# Side-chain swaps in a minibinder against an RNase H-like domain protein

The target sequence came from a reverse transcriptase RNase H-like domain-containing protein of the Closterium peracerosum-strigosum-littorale complex: MSPPVLRIADSERPFEVITDASDIAIGAVLMQDFGNGLQPIAYESRKMQSAERNYPVHYKEMLAIVYAFKMWRCYLTGADVTVRTDHKSL

The starting design was a 92-residue minibinder: MSEEEEKKIAEEIKRIAKEKEKEVKEEFKDAKLSSESKNLVAEYLQFAKTIEALAEDKLPAVLSEEEYDDLLEALETFYGIIKKKVKKEQEQ

Predicted starting complex, target first:
Amino acid sequence: MSPPVLRIADSERPFEVITDASDIAIGAVLMQDFGNGLQPIAYESRKMQSAERNYPVHYKEMLAIVYAFKMWRCYLTGADVTVRTDHKSL
Amino acid sequence: MSEEEEKKIAEEIKRIAKEKEKEVKEEFKDAKLSSESKNLVAEYLQFAKTIEALAEDKLPAVLSEEEYDDLLEALETFYGIIKKKVKKEQEQ
């Protein structure tokens, strides 16, 4: 039996936003620590548009942050938030 | 959108990103920040510098006015995140 991995958000706890950009996609994970390490709350990703695939790496990283903030603004506004970039996609 | 309009939008976004970079540098230059807050400020500064570079290069990517607005909104959101984090550190 495989229980769901995603936890329900607790607005009283700090959030971590971890972004990732690759040659073909950008994405992010919204996470919180409930006492036993960071656990995922949500995942979002999208494919790069053709024009975006030719962007320098830093632009792709920027796009990932913009995307995460747009998708999760309701959680992040007024919250205690840490932003991290997963550089493996670099 | 005409080439002149694109150039005006790019210059405005560059100006705003430079202004935001300067504001953060001045506001926190003498602050005693945790390593976590220092990392957030560094991420913000890199983010703002990347927007400046995009506006400067005027990349041939199809960036609509909406996409430029998303960049500016993200700058503001990111700044709010830093302010909140530092404020909470100061209260403890």
């Amino acid at each position: 039996m495989s229980p769901p991995v995603l936890r329900i958000a607790d607005s009283e706890r700090p959030f971590e936003v971890i972004t990732d950009a690759s040659d073909i996609a950008i994405g992010a994970v919204l996470m919180q620590d409930f006492g036993n390490g960071l656990q995922p709350i949500a995942y979002e990703s999208r494919k790069m548009q053709s024009a975006e695939r030719n962007y320098p790496v830093h632009y792709k990283e920027m796009l990932a942050i913009v995307y995460a903030f747009k998708m999760w603004r309701c959680y992040l506004t007024g919250a205690d938030v840490t932003v991290r970039t997963d550089h493996k996609s670099l | 959108m005409s080439e002149e309009e694109e150039k005006k939008i790019a210059e405005e976004i560059k100006r705003i990103a430079k202004e935001k970079e300067k504001e953060v540098k001045e506001e926190f230059k003498d602050a005693k920040l945790s390593s976590e807050s220092k990392n957030l400020v560094a991420e913000y500064l890199q983010f703002a510098k990347t927007i400046e570079a995009l506006a400067e290069d005027k990349l041939p990517a199809v960036l609509s006015e909406e996409e430029y607005d998303d960049l500016l909104e993200a700058l503001e959101t990111f700044y709010g995140i830093i302010k909140k984090k530092v404020k909470k550190e100061q209260e403890q």

The site combined a largely nonpolar target surface (Tyr59, Met62, Ile65, Val66, Phe69, Val81 and Val83) with charged side chains at Lys70, Arg73 and Asp80. The binder faced it with helices 2 and 3. All structures and effects on binding described here came from computation, not from experiment. Each variant introduced swaps into the best binder so far, called the working design.

## Helix 3 and the surrounding positions

Glu36Asn + Asp70Val + Lys88Arg was predicted to be severely damaging. In the starting design, binder Glu36 hydrogen-bonded to target Thr82, while binder Asp70 and Lys88 formed salt bridges with target Lys70 and Asp80, respectively. The variant could not be placed reliably on the target. Valine cannot form a salt bridge, which offered one possible cause, but the swaps were not tested separately.

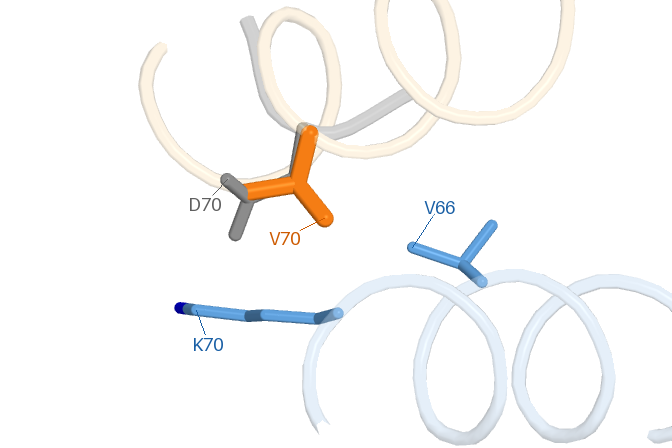
Asp70Val, overlaid on the earlier pose near target Val66 and Lys70, with the old side chain gray, the new one orange and target residues blue. The close-ups each come from a single predicted structure, whose polar contacts are dashed; the description keeps to bonds found in a majority of the models.

Phe78Leu + Ile81Val was predicted to diminish binding sharply. Binder Phe78 had rested against target Ile65, Phe69 and Val83, and binder Ile81 against target Phe69 and Val81. No dependable complex emerged with the smaller side chains, suggesting that together they left this hydrophobic patch underfilled.

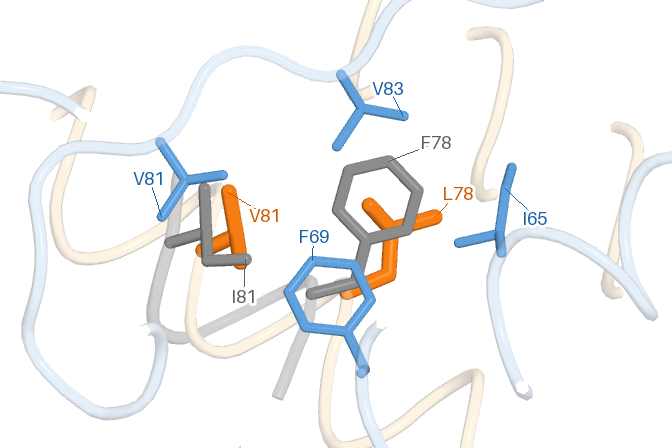
Phe78Leu + Ile81Val with target Ile65, Phe69, Val81 and Val83.

The pair Leu54Thr + Lys84Gln was predicted to be tolerated, without a gain. Binder Leu54 had lain against target Tyr59, whereas threonine only grazed target Tyr59 and Met62. Glutamine kept the lysine's contacts with target Gly78 and Ala79, although binder Lys88 lost its salt bridge. The starting design was retained.

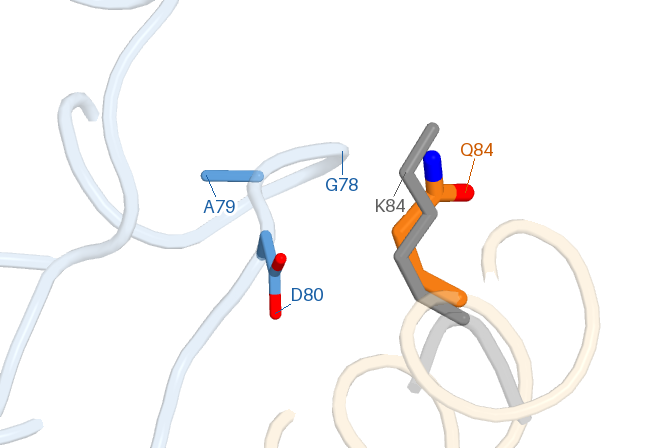
Lys84Gln beside target Gly78, Ala79 and Asp80.

For Ile51Val + Glu66Asp + Phe78Leu, the predicted effect was highly damaging. Binder Ile51 had contacted target Met62, and binder Glu66 had only brushed target Lys70. The variant had no credible bound arrangement. A second large loss involving Phe78Leu cast suspicion on removal of the aromatic ring, though other swaps accompanied it both times.

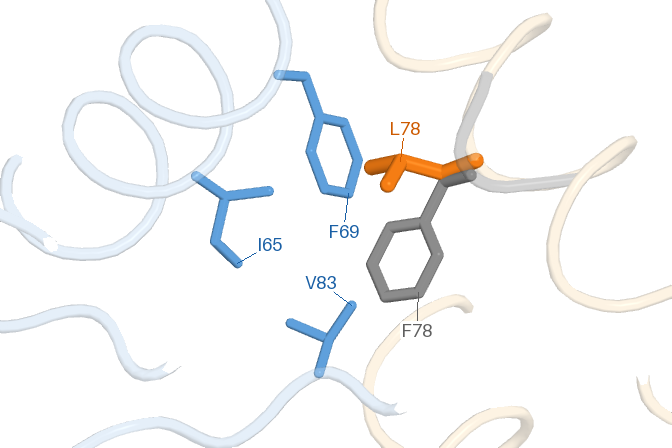
Phe78Leu, overlaid on the earlier pose, with target Ile65, Phe69 and Val83.

Leu59Trp + Ile81Leu was predicted to diminish binding. Binder Leu59, in a loop, had lightly touched target Tyr55, and tryptophan found no stable partner. Binder Leu81 still met target Phe69 and Val81, but binder Ala53 lost both its packing and its backbone hydrogen bond with target Tyr59. The bulky tryptophan may have disturbed that end of helix 2, although the altered branching at binder position 81 could also have contributed.

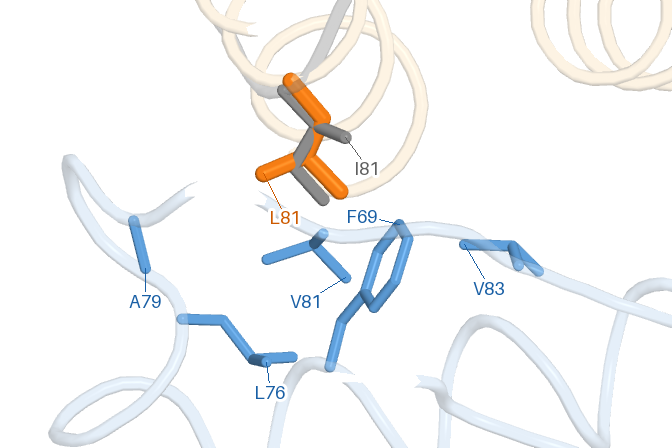
Ile81Leu among target Phe69, Leu76, Ala79, Val81 and Val83.

## The edges near target Tyr59 and Asp80

Gln46Lys + Ala53Glu was predicted to boost binding. Binder Glu53 stayed against target Tyr59 and exchanged alanine's backbone hydrogen bond to that residue for a hydrogen bond to target His58, plausibly because glutamate offered a longer reach and a good acceptor. Binder Gln46 had skimmed the same histidine, and lysine made no persistent contact in this model. Elsewhere, binder Glu66 gained a salt bridge with target Lys70. Both swaps entered the working design, their separate contributions unresolved.

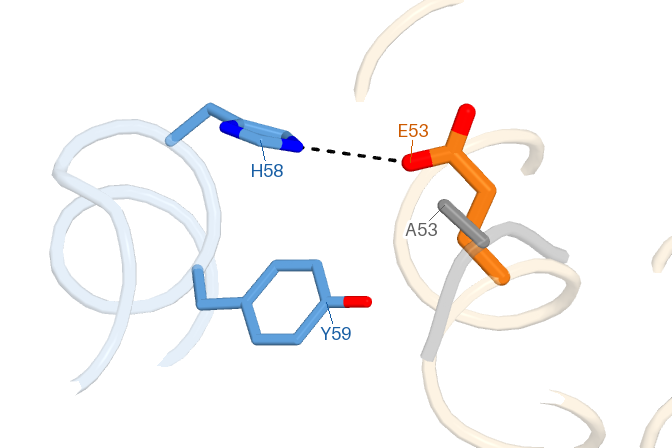
Ala53Glu next to target His58 and Tyr59.

Leu59Tyr + Lys84Arg + Lys85Arg left predicted binding essentially unchanged. Binder Leu59 now lay against target Tyr59, and tyrosine extended that contact to target Pro56. The arginines kept the lysines' interactions and added hydrogen bonds to the target backbone at Gly78 and Val81, while binder Glu36 lost its bond to target Thr82. Such polar bonds compete with water, which may explain why they brought no net benefit. The variant was not adopted.

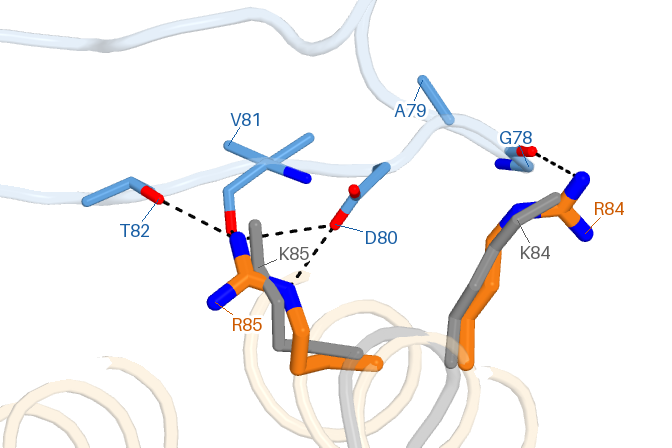
Lys84Arg + Lys85Arg along the target segment from Gly78 to Thr82.

The combination Leu54Met + Thr77Leu + Lys85Arg was predicted to be advantageous. Binder Thr77 had touched target Phe69 and hydrogen-bonded to target Arg73. Leucine gave up that bond but nestled among target Phe69, Arg73, Leu76 and Thr77. Binder Met54 reached target Tyr55 as well as Tyr59, binder Arg85 again bonded to the backbone of target Val81, and binder Ala74 gained contact with target Phe69. Because Lys85Arg had already appeared in a neutral variant, broader nonpolar packing seemed the likelier explanation, though no swap was isolated. All three were carried into the working design.

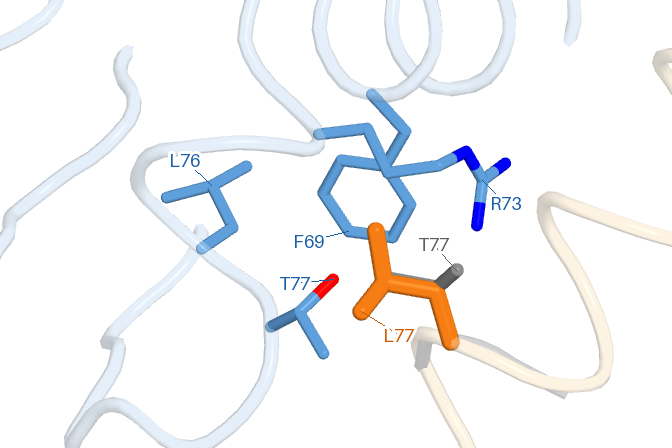
Thr77Leu with target Phe69, Arg73, Leu76 and Thr77.

## The face around target Met62 and Phe69

Leu71Trp + Leu77Asn was predicted to diminish binding greatly. Tryptophan extended binder position 71 from target Met62 to Leu63 and Val66, but asparagine retained only target Phe69 among its predecessor's partners. Binder Leu40 also came away from target Thr82 and Val83, and binder Glu66 lost its salt bridge. A polar amide probably suited the nonpolar patch poorly, and the large indole may have shifted the helices.

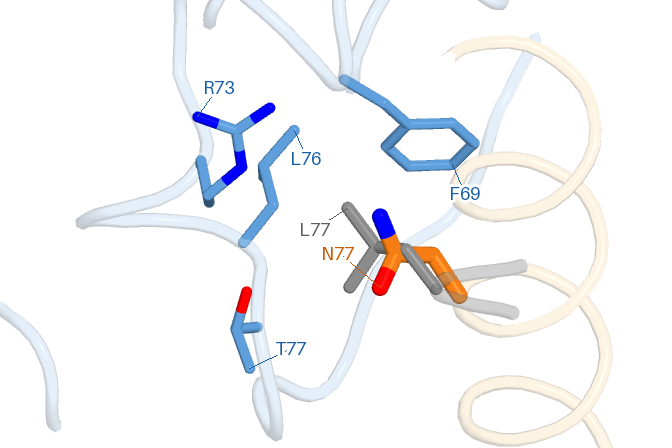
Leu77Asn with target Phe69, Arg73, Leu76 and Thr77.

Val62Thr + Leu71Met + Gly80Asp was predicted to be neutral and was not kept. Methionine contacted target Met62 as leucine had, consistent with a conservative hydrophobic exchange. Binder position 62 went from resting on target Tyr55 to grazing target Ala51, and binder position 80 had no lasting contact before or after. Binder Leu59 gained contacts with target Tyr55 and Tyr59, perhaps offsetting reduced packing by binder Leu77 and Phe78.

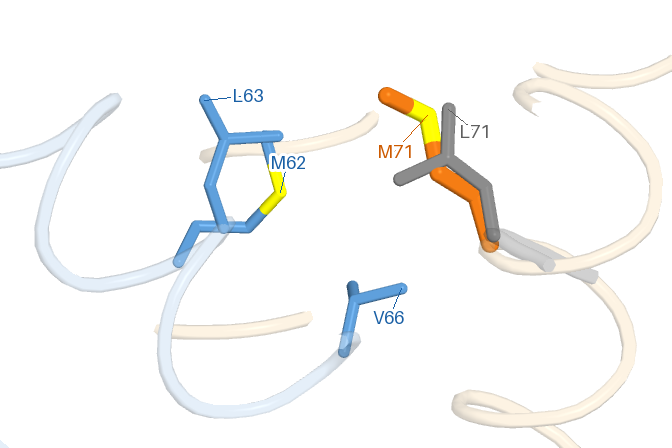
Leu71Met near target Met62, Leu63 and Val66.

With Lys46Leu + Phe47Tyr + Arg85Tyr, binding was predicted to diminish steeply. In the working design, binder Lys46 by now formed a salt bridge with target Glu61, binder Arg85 paired with target Asp80, and binder Phe47 sat against target Met62, Ile65 and Val66. The variant's placement was too uncertain to read contacts from. Removing the positive charges, pushing a hydroxyl into a nonpolar patch, or both could have been responsible.

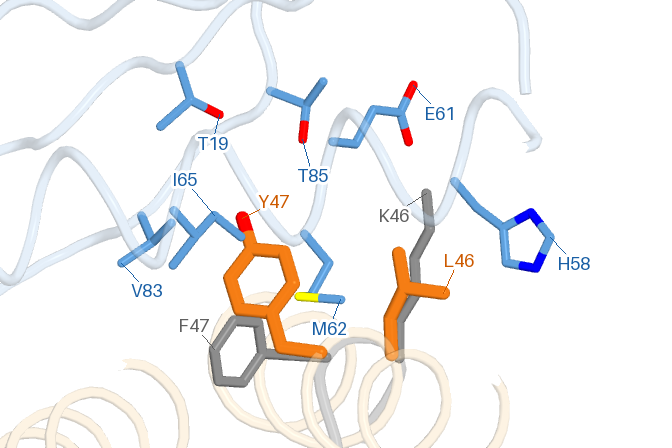
Lys46Leu + Phe47Tyr, overlaid on the earlier pose, with target residues including His58, Glu61, Met62 and Ile65.

## The target loop around Gly78

Lys84Arg + Lys88Arg was predicted to be tolerated, leaving the working design as it was. Binder Lys84 had lain along target Gly78, Ala79 and Asp80. Arginine stayed against the glycine and hydrogen-bonded to the target backbone at Leu76 and Ala79. Binder Arg88 preserved the salt bridge with target Asp80, so either basic residue appeared adequate beside this loop.

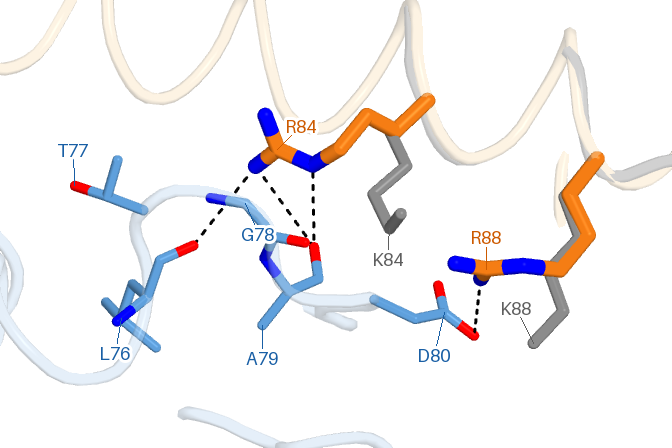
Lys84Arg + Lys88Arg beside the target segment from Leu76 to Asp80.

Val62Thr + Leu71Met + Lys84Arg made little difference to predicted binding. Binder position 62 traded target Tyr55 for Ala51, binder Met71 reached target Val66 in addition to Met62, and binder Arg84 bonded to the backbone of target Gly78. Meanwhile, binder Phe78 lost touch with target Ile65. These changes apparently balanced out, and the variant was set aside.

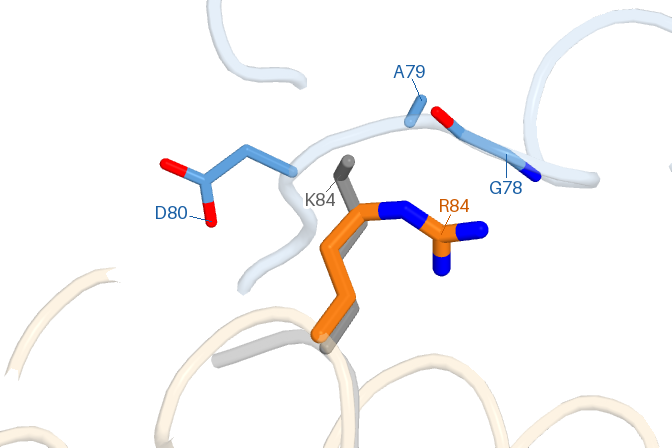
Lys84Arg with target Gly78, Ala79 and Asp80.

## The patch around target Ile65

Lys46Arg + Asp70Ser + Phe78Ile was predicted to be strongly damaging. No trustworthy bound structure was obtained. Serine removed the charge that had paired with target Lys70, and isoleucine removed the ring that had met target Ile65, Phe69 and Val83, whereas arginine could in principle still pair with target Glu61. Every variant replacing binder Phe78 or Asp70 had fared very poorly, so either loss was a plausible cause.

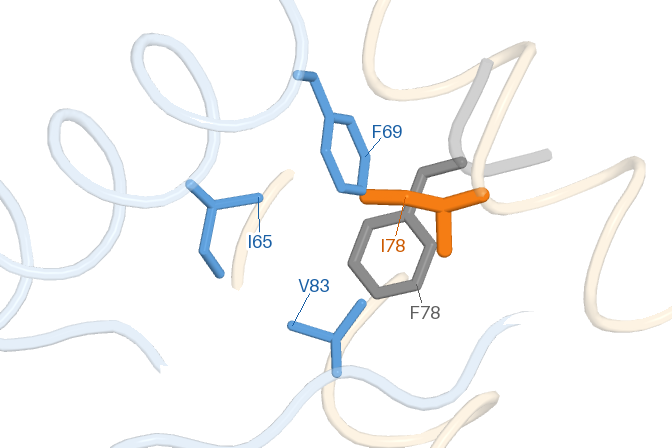
Phe78Ile, overlaid on the earlier pose, with target Ile65, Phe69 and Val83.

The prediction for Phe47Leu + Met54Glu was diminished binding. Binder Leu47 kept target Met62 but no longer reached target Ile65 or Val66, and binder Phe78 also lost contact with that isoleucine. Binder Glu54 held on to target Tyr59 but not Tyr55. Since a polar threonine had earlier been tolerated at binder position 54, thinner central packing seemed the more likely cause, although glutamate's charge may have added a cost.

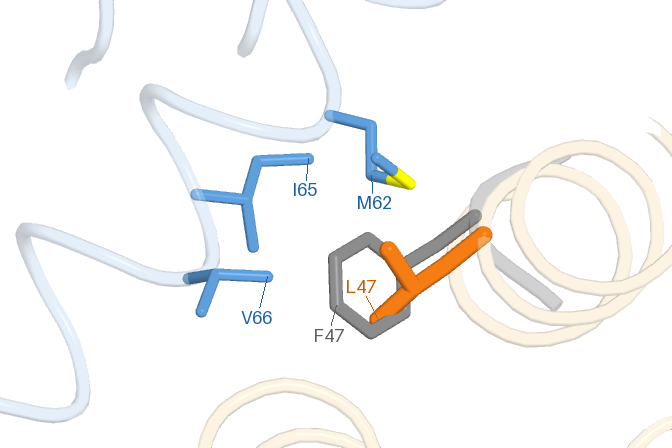
Phe47Leu facing target Met62, Ile65 and Val66.

## The flanks near target Arg73 and Tyr55

Glu73Asp + Arg85Lys was predicted to be tolerated but was not carried forward. The shorter aspartate lost the salt bridge with target Arg73 while keeping a backbone hydrogen bond to it. Lysine gave up the bond to the backbone of target Val81 but still engaged target Asp80 and Thr82. Neither lost interaction appeared essential, supporting the inference that the earlier gain involving Lys85Arg owed more to its companion swaps.

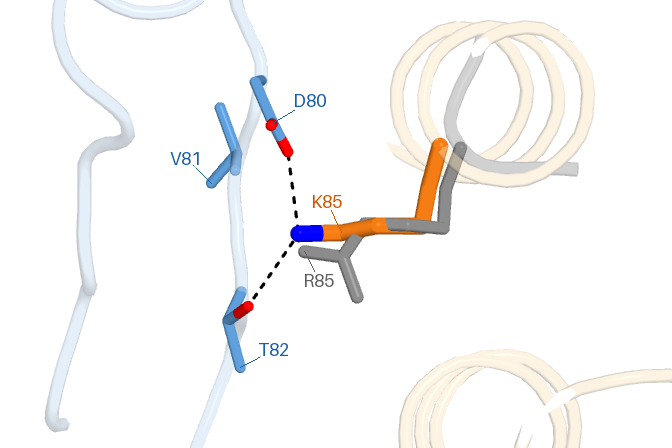
Arg85Lys alongside target Asp80, Val81 and Thr82.

Glu67Lys + Leu77Phe had no appreciable effect on predicted binding. Lysine kept the hydrogen bond to target Gln49 and turned a like-charge approach to target Glu52 into a salt bridge, but came close to the positive target Arg46, perhaps trading one repulsion for another. Phenylalanine covered the same target residues as leucine, while binder Glu66, Glu73 and Ala74 lost some interactions. The working design stood.

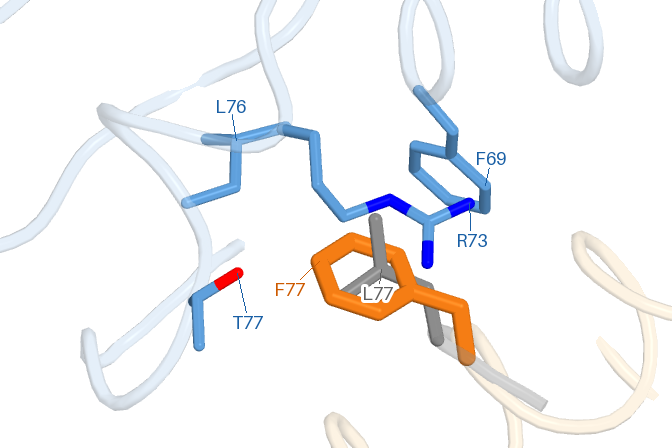
Leu77Phe among target Phe69, Arg73, Leu76 and Thr77.

Met54Phe + Glu65Ala + Glu73Asp was predicted to be neutral and was not adopted. Phenylalanine added target Met62 to the methionine's contacts with target Tyr55 and Tyr59, but binder Phe78 drew away from target Ile65. Binder position 65 had no regular partner in either form, and aspartate again lacked the salt bridge to target Arg73. The added bulk may simply have redistributed the packing.

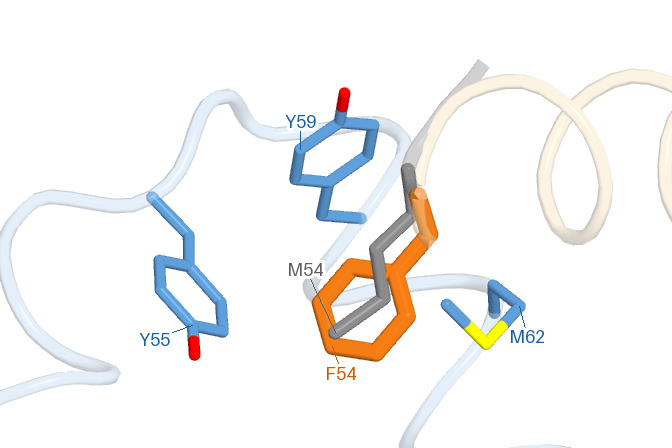
Met54Phe with target Tyr55, Tyr59 and Met62.

## The whole interface

The best design overall carried Gln46Lys + Ala53Glu + Leu54Met + Thr77Leu + Lys85Arg. It had a confidently modelled interface and was predicted to bind better than the starting design.

Its sequence was: MSEEEEKKIAEEIKRIAKEKEKEVKEEFKDAKLSSESKNLVAEYLKFAKTIEEMAEDKLPAVLSEEEYDDLLEALELFYGIIKKRVKKEQEQ

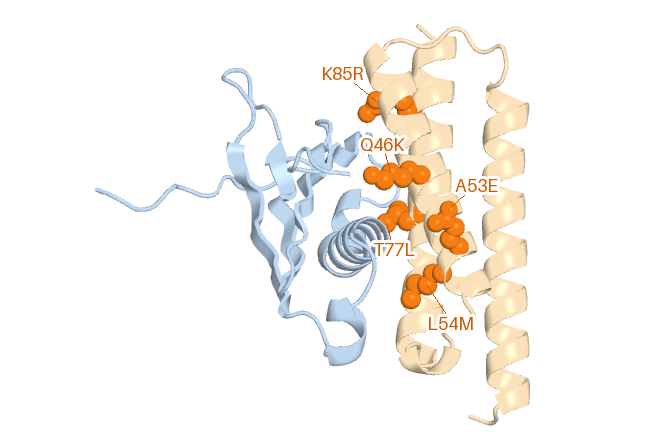
The final complex, with the target pale blue, the binder pale orange and side chains that differ from the start as orange spheres.

The predictions favored a hydrophobic center in which binder Phe47 and Phe78, supported by Ile51, Leu71 and Ile81, covered target Met62, Ile65, Val66, Phe69 and Val83. Beside it, they favored a sizeable nonpolar residue at binder position 77, either leucine or phenylalanine. Methionine or phenylalanine at binder position 54 spanned target Tyr55 and Tyr59, and leucine or methionine served at binder position 71.

Around that center, the favored binder placed Glu53 by target His58, Lys46 by target Glu61, Asp70 by target Lys70, and lysine or arginine at its own positions 85 and 88 by target Asp80. Binder position 84 accepted lysine, arginine or glutamine, and extra hydrogen bonds to the neighboring target loop brought no evident gain.

The predictions argued against shrinking either central phenylalanine. They also disfavored variants that gave the binder tyrosine at 47, tryptophan at 59 or 71, or asparagine at 77, or that removed its charges at 46, 70 or 85. Because every variant combined several swaps, each of these single-position preferences remained an inference.